The target is an acyl-CoA thioesterase from Acidobacteriota, a type of enzyme that hydrolyses acyl-CoA thioesters. Its site consists of an exposed β-strand and a neighbouring helical surface.

Target sequence: MPFRHPVTVQFDDADPRGILFYGRIHILAHRAFEAFVAAEVVDRWEDWFLADAFIVPIRQATATFHRPMRPGQRYVAEVSVSRIGESSFEVGTRFLEEADEGKVCAETRVTHVFADPARFRSMAIPAGIRSRLEAHLARQ

Starting minibinder, 68 residues: MVEYEVLKEEEFERDGRKIRRLEVRDEEGNIYVLVKDDDSFTLSVFFPGGANFEALLDTEELLRRFLS

Predicted complex (target, then binder):
């Protein structure tokens, strides 16, 4: 089952036409991702976002826009893991209208890579983290 | 102003739909691929050296040029 996170589009997230600036989708996706990690992947937020043993840079990001998102409407971010490799994993996020979840407004896919901050090299996903990410792997 | 090198720009038809594709590279070597059809558009960014999510925020000018 995908992890769900409420999304609010703020007035200042939108252009003068009242449509979410496209780059803001990644801020919304990252907030949902932090909530997902803290709730489902690690015991404490600090174990990921302030970890000493690894960093998790982005290698690739894709955003697809189907319907405009606007202030004053409520959305839900559905977060799932779409792929897990040896050192990398991909997170997919679907932005749904809260009132009509058949309407996917936007989607993101972000590839994260675990890396050793001392050696500047990719590293294997830590086993505890890997097993928790695997619990959220989406069916294809 | 961010400078982009156009690597490829094409327009073609698939399944009766007109598709526009633009591939560009910025000064840091990051690659952006924009694809638009009748129903949606997609922006993909590739970071050869890895990036923080904040690197994704500076795409609005490129999107406006492509979608105008």
């Amino acid at each position: 089952m995908p992890f769900r996170h409420p999304v609010t589009v703020q007035f200042d997230d939108a252009d003068p036409r009242g449509i979410l600036f496209y780059g803001r989708i990644h801020i919304l996706a990252h907030r949902a991702f932090e909530a997902f990690v803290a709730a489902e992947v690690v015991d404490r937020w600090e174990d990921w976002f302030l970890a000493d043993a690894f960093i998790v840079p982005i290698r690739q990001a894709t955003a697809t826009f189907h319907r405009p998102m606007r202030p004053g409407q409520r959305y839900v971010a559905e977060v799932s893991v779409s792929r897990i490799g040896e050192s990398s994993f991909e997170v997919g996020t679907r932005f749904l209208e809260e009132a009509d979840e058949g309407k996917v407004c936007a989607e993101t896919r972000v590839t994260h890579v675990f890396a050793d901050p001392a050696r500047f090299r990719s590293m294997a996903i830590p086993a505890g983290i890997r097993s928790r990410l695997e619990a959220h792997l989406a069916r294809q | 102003m961010v400078e982009y090198e156009v690597l490829k720009e094409e327009e073609f038809e698939r399944d009766g739909r007109k598709i526009r594709r633009l591939e560009v590279r910025d000064e840091e070597g990051n690659i952006y691929v924009l694809v638009k059809d009748d129903d949606s558009f997609t922006l993909s960014v590739f970071f050869p050296g890895g990036a923080n999510f904040e690197a994704l925020l500076d795409t609005e000018e490129l999107l406006r040029r492509f979608l105008s």

Every structure and change in binding described here was predicted rather than measured.

Initially, the binder's fourth strand, residues 40–47, paired with the target strand through backbone hydrogen bonds to R59, A61, A63 and F65. The binder's helix lay against target F21, Y22, G23, H26, I27 and H30. Each variant was made from the parent, the best design so far, and substitutions always refer to the binder.

## Variant 1: positions 43 and 53

The binder with L43→P/F53→H was predicted to be a far weaker hit than the parent. L43 had made a backbone hydrogen bond with target A63, and F53 had rested on target H30, but the variant could not be placed reliably. Proline lacks an amide hydrogen and probably disrupted the strand pairing, although the histidine may have contributed.

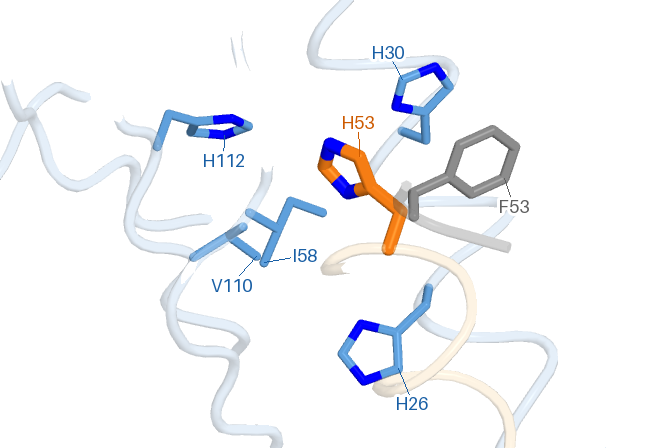
F53→H laid onto the parent's pose near target H26, H30 and I58, with the old side chain gray, the new one orange and target residues blue. Dashes in these pictures mark polar contacts in a single prediction; the discussion ignores those that don't recur across predictions.

## Variant 2: positions 44 and 47

Introducing S44→D/F47→Y left predicted binding about the same. D44 kept the serine's hydrogen bond to target T62, packed against it, and added a bond to target Q60. Y47 lay against target I58 and R59 as the phenylalanine had. The extra contacts brought no evident benefit, and the parent stayed.

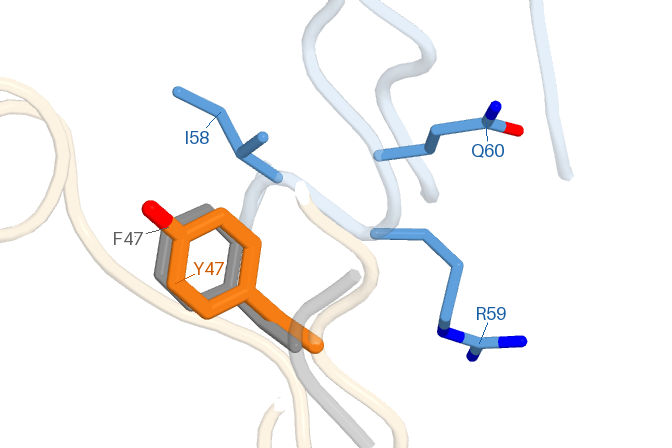
F47→Y beside target I58, R59 and Q60.

## Variant 3: positions 53 and 60

With F53→Y/E60→D, computed binding held steady, and neither change was kept. Y53 still met target H30. The shorter D60 lost the glutamate's packing against target F21 and Y22 but retained its hydrogen bonds to the backbone of target Y22 and G23, suggesting that these bonds mattered more than the packing.

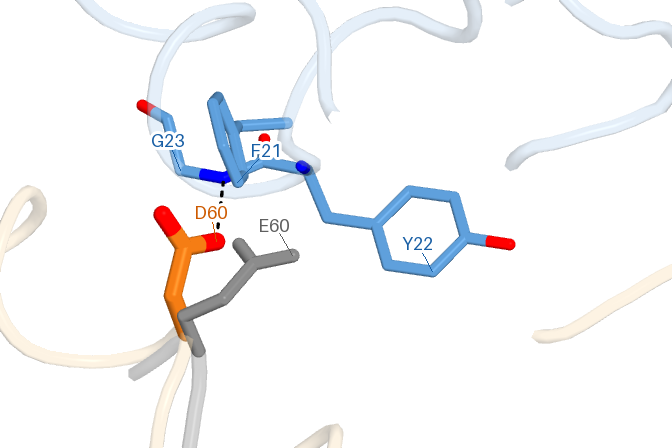
E60→D beside target F21, Y22 and G23.

## Variant 4: positions 42 and 53

Relative to the parent, T42→I/F53→Q seemed to disfavor complex formation in the model. I42 touched target T64 but lacked the hydroxyl that had hydrogen-bonded to it. Q53 still contacted target H30, now without a hydrophobic ring. Either loss could explain the decline.

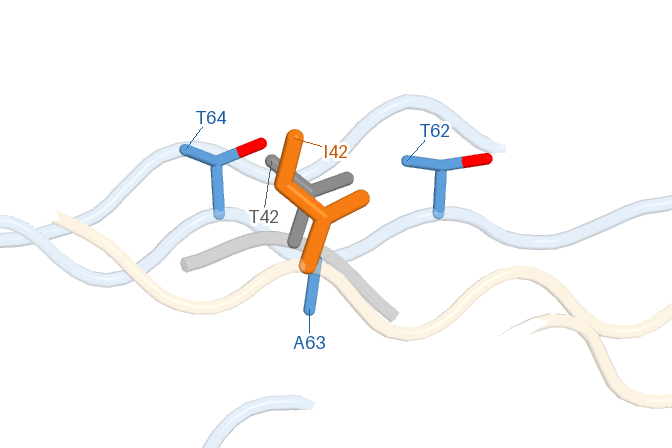
T42→I opposite target T62, A63 and T64.

## Variant 5: positions 53 and 56

Predicted binding by the F53→Y/L56→K variant trailed that of the parent. Y53 stayed on target H30, but K56 found no stable contact where leucine had sat against target H26 and A61. Binder S44 gained packing on target T62, while binder S40 and L57 lost target H66 and I27, and E60 lost its bond to target Y22. Since Y53 had been tolerated earlier, the likelier cause was a charge at a hydrophobic position.

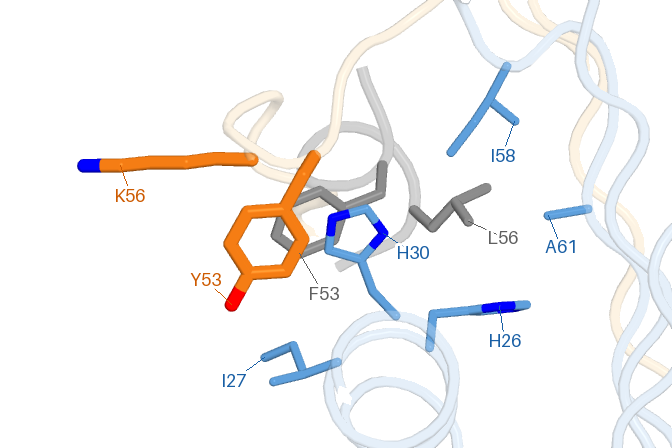
F53→Y/L56→K near target H26, I27, H30, I58 and A61.

## Variant 6: positions 40 and 41

After S40→T/F41→L, modelled binding moved upward. L41 preserved the phenylalanine's packing against target Y22 and F65 and its backbone bond with F65. T40 only grazed target T64, F65 and H66, whereas serine had packed against H66. These contacts do not explain the gain, though leucine may have fitted more comfortably. This variant became the parent.

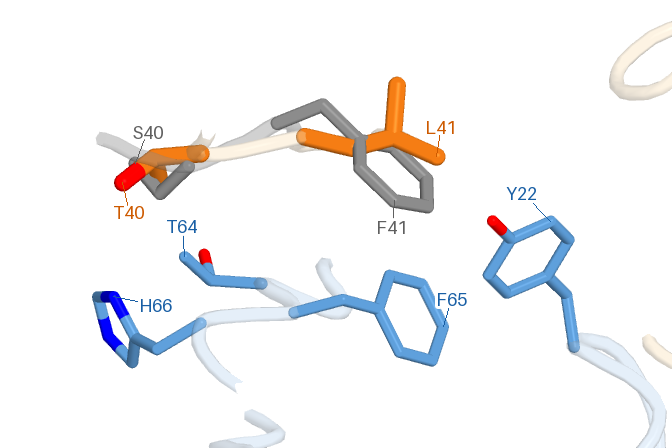
S40→T/F41→L beside target Y22, T64, F65 and H66.

## Variant 7: positions 39, 40 and 47

The binder with D39→S/T40→V/F47→Y was a comparable hit to the parent in the prediction, and was not kept. Residues 39 and 40 only brushed the target around F65, before and after. Y47 retained the old contacts and added a hydrogen bond from its backbone to target R59, without apparent benefit.

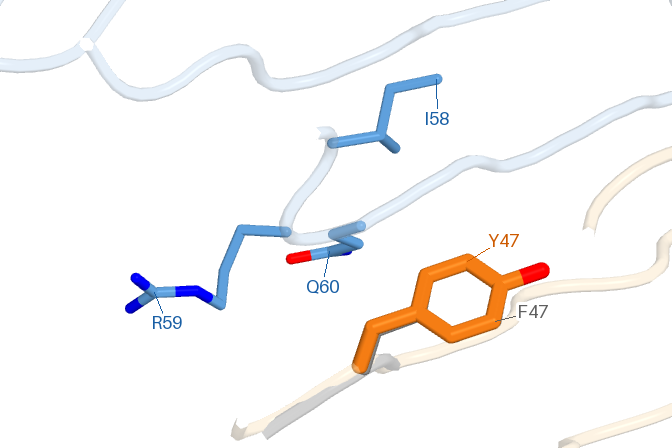
F47→Y against target I58, R59 and Q60.

## Variant 8: positions 43, 53 and 63

Introducing L43→V/F53→V/L63→V raised predicted binding greatly. V43 kept the backbone bond with target A63, and V63 stayed against target Y22. Where F53 had packed only against target H30, V53 reached target H26, I27, H30 and I58. The smaller residue may have let the helix settle closer, and valine suits a strand position such as 43, but their contributions cannot be separated. All three were carried forward.

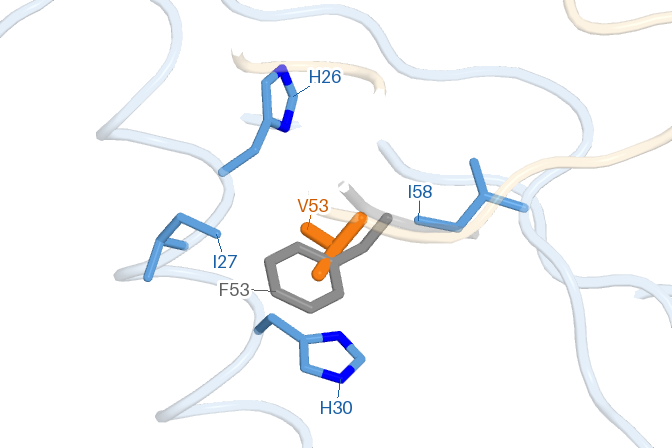
F53→V among target H26, I27, H30 and I58.

## Variant 9: positions 40 and 63

For T40→S/V63→I, expected binding held steady, so the parent remained. Serine skimmed target T64, F65 and H66 as threonine had, and isoleucine took valine's place on target Y22. Tolerance of the return to serine hints that L41 had driven the gain in variant 6.

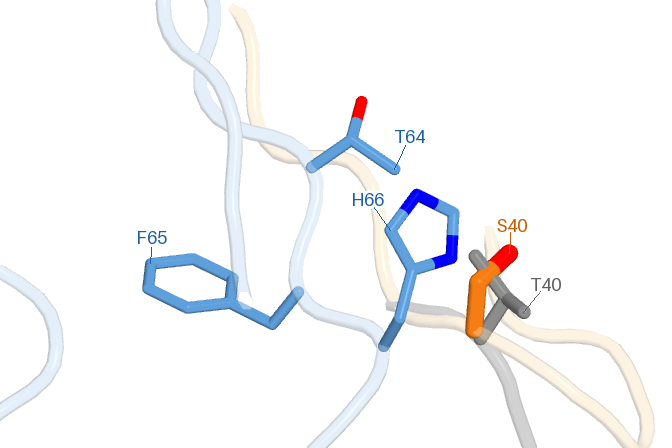
T40→S near target T64, F65 and H66.

## Variant 10: positions 41 and 56

L41→M/L56→I was predicted to strongly disfavor complex formation. M41 still met target Y22 and F65, and I56 still met target H26 and A61, although binder V53 lost target I58. So small a change in contacts hardly explains the drop. Leucine's particular shape may matter at one or both positions.

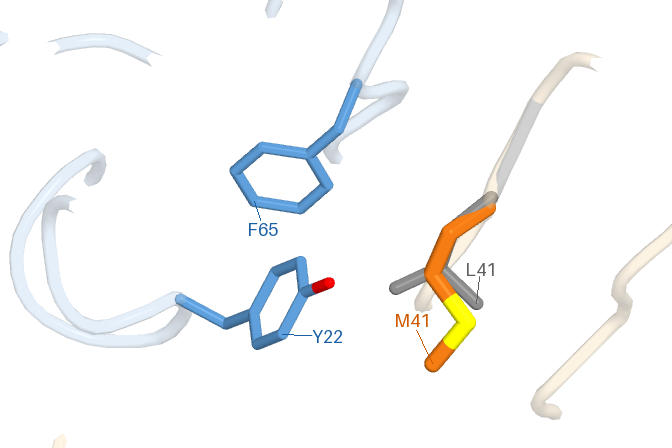
L41→M beside target Y22 and F65.

## Variant 11: positions 41 and 67

Computed binding by the L41→Y/L67→F variant fell far behind the parent's. Y41 kept the backbone bond with target F65 but lost the packing against target Y22 and F65. F67 also lost the hold that leucine had on target Y22. The two rings were probably too bulky to fit around that tyrosine.

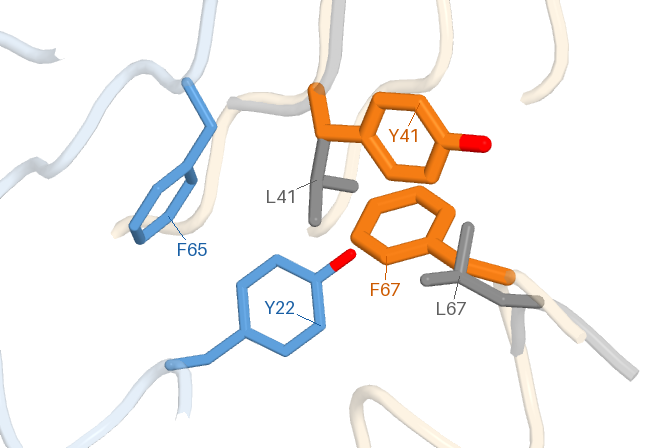
L41→Y/L67→F around target Y22 and F65.

## Variant 12: positions 39, 43 and 56

After D39→W/V43→S/L56→Y, modelled binding moved sharply downward. W39 remained peripheral, and S43 kept the backbone bond with target A63. Y56 lost the leucine's contacts with target H26 and A61, and binder V53 lost target I58. An oversized residue 56 is a plausible cause, though serine may also have destabilized the strand.

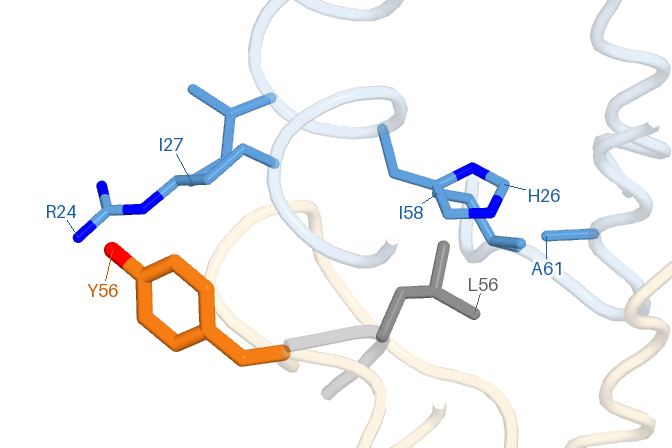
L56→Y near target R24, H26, I27, I58 and A61.

## Variant 13: positions 56 and 60

The binder with L56→I/E60→K was computed to be a far weaker hit than the parent. I56 retained target H26 and A61 and picked up target I58, which binder V53 lost. K60 touched only target F21, losing the bonds to the backbone of target Y22 and G23. Lysine cannot accept hydrogen bonds from backbone amides, which probably hurt, but I56 had also featured in an earlier large drop.

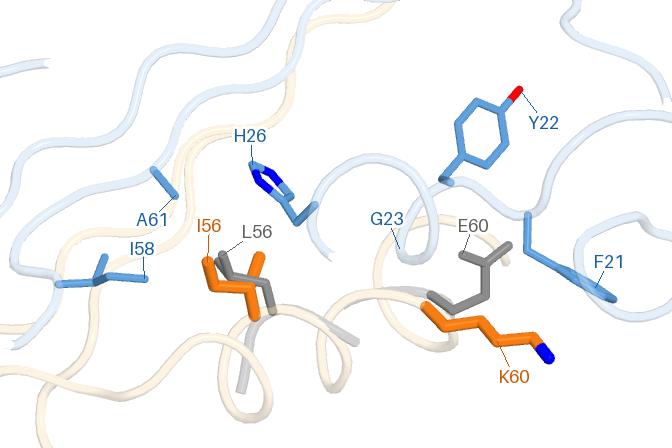
L56→I/E60→K near target F21, Y22, G23, H26, I58 and A61.

## Variant 14: positions 41 and 42

Introducing L41→P/T42→H lowered predicted binding severely. Residue 41 lost target Y22 and F65, and residue 42 lost its bond to target T64. The binder shifted, pulling its V53 off target H26, I27 and I58. As at position 43, proline probably broke the strand pairing.

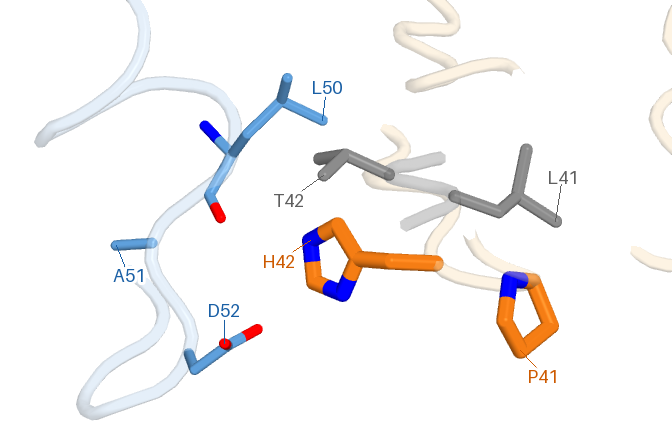
L41→P/T42→H with the parent laid onto the new pose, near target L50, A51 and D52.

## Variant 15: positions 44 and 48

With S44→T/P48→K, computed binding held steady, and the parent was retained. T44 kept the hydrogen bond to target T62 and added packing against it. K48 gave up the proline's glancing contact with target R59. Both changes may have been neutral, or they may have offset each other.

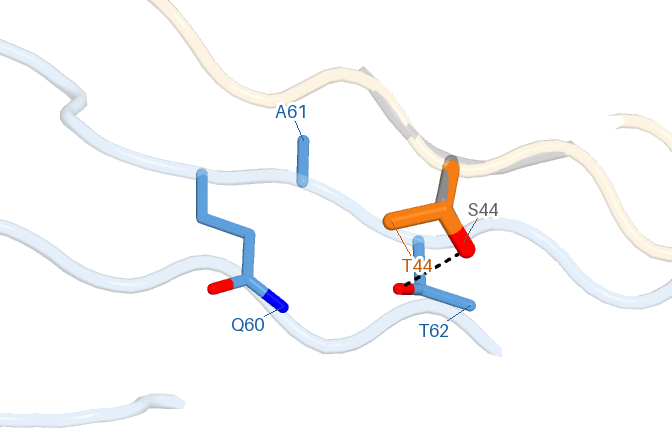
S44→T opposite target Q60, A61 and T62.

## Variant 16: positions 47 and 60

Relative to the parent, F47→Y/E60→P was predicted to disfavor complex formation. Y47 behaved as in variant 7, but P60 lost all the glutamate's contacts, and binder V53 left target H26 and I58. Proline was the likelier cause, since it removes the carboxylate and tends to distort a helix.

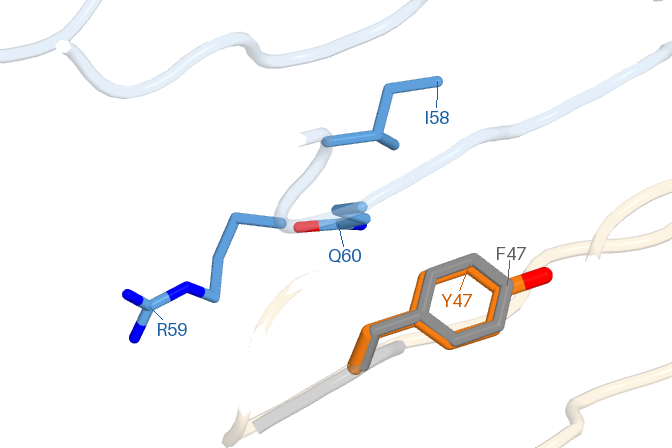
F47→Y alongside target I58, R59 and Q60.

## Variant 17: positions 47 and 48

Modelled binding by the F47→W/P48→F variant trailed the parent's by a wide margin. W47 kept target I58 and R59 and spread onto target Q60 and A61. F48 lost the proline's light touch on target R59, and binder V53 lost target H26 and I58. The larger indole may have crowded the helix, or removing proline may have loosened the loop.

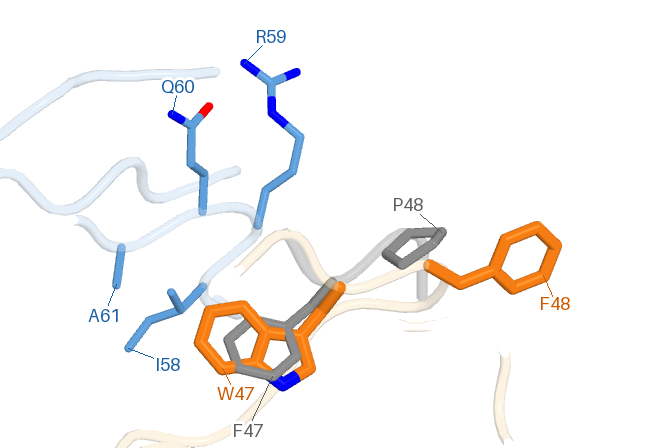
F47→W/P48→F near target I58, R59, Q60 and A61.

## Variant 18: positions 44 and 59

After S44→T/T59→I, predicted binding moved upward, and both substitutions were kept. T44 held the bond to target T62 and packed against target Q60. Binder T59 had scarcely reached target G23, whereas isoleucine lay against both target Y22 and G23. Because T44 had brought no net gain in variant 15, the new hydrophobic contact is the likelier explanation, though neither substitution was tested alone.

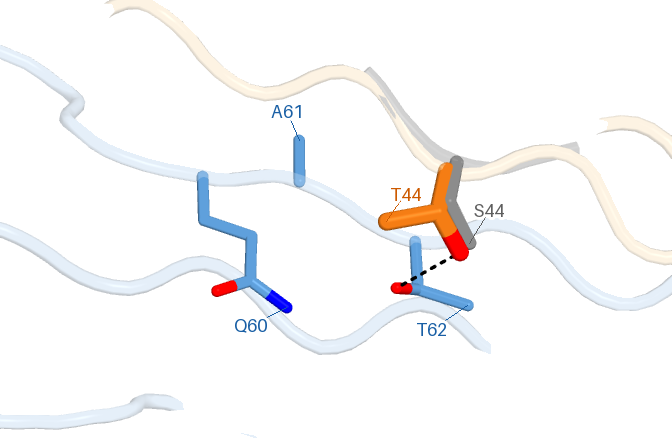
S44→T beside target Q60, A61 and T62.

## The resulting design

Variant 18 was the best overall, with predicted binding far better than the start. It carried S40→T/F41→L/L43→V/S44→T/F53→V/T59→I/L63→V. Its confidently modelled interface also included binder T40 against target H66 and a salt bridge from binder R64 to target D15.

Final sequence: MVEYEVLKEEEFERDGRKIRRLEVRDEEGNIYVLVKDDDTLTVTVFFPGGANVEALLDIEELVRRFLS

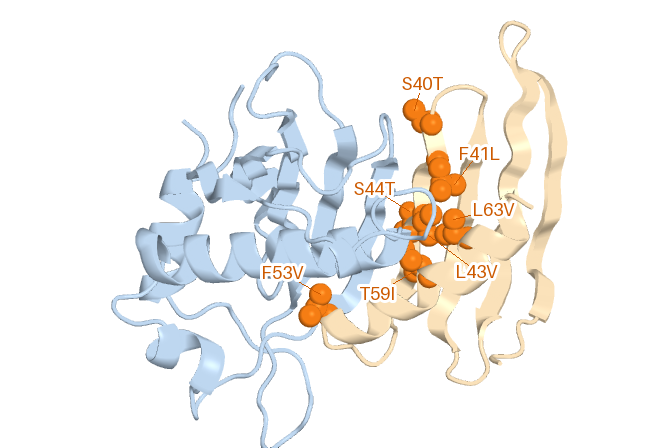
The final complex, with the target pale blue, the binder pale orange and side chains that differ from the start as orange spheres.

## What the target wants

The predictions favored an unbroken binder strand, with residues 41, 43, 45 and 47 bonded to the backbone of target F65, A63, A61 and R59. The best design had valine at 43 and threonines at 42 and 44, whose hydroxyls met target T64 and T62. Position 47 accepted phenylalanine or tyrosine, while peripheral position 40 tolerated several small residues.

Against the helical surface, they favored modestly sized aliphatic side chains: binder L41, I59, V63 or I63, and L67 around target Y22, with binder V53 and L56 near target H26. Position 60 was best served by a carboxylate facing the backbone of target Y22 and G23.

They disfavored variants with proline in the paired strand or helix, lysine at 56 or 60, replacements for L56 generally, or added bulk such as Y41, W47 and F67. These substitutions all came in combinations, so the individual liabilities remain inferences.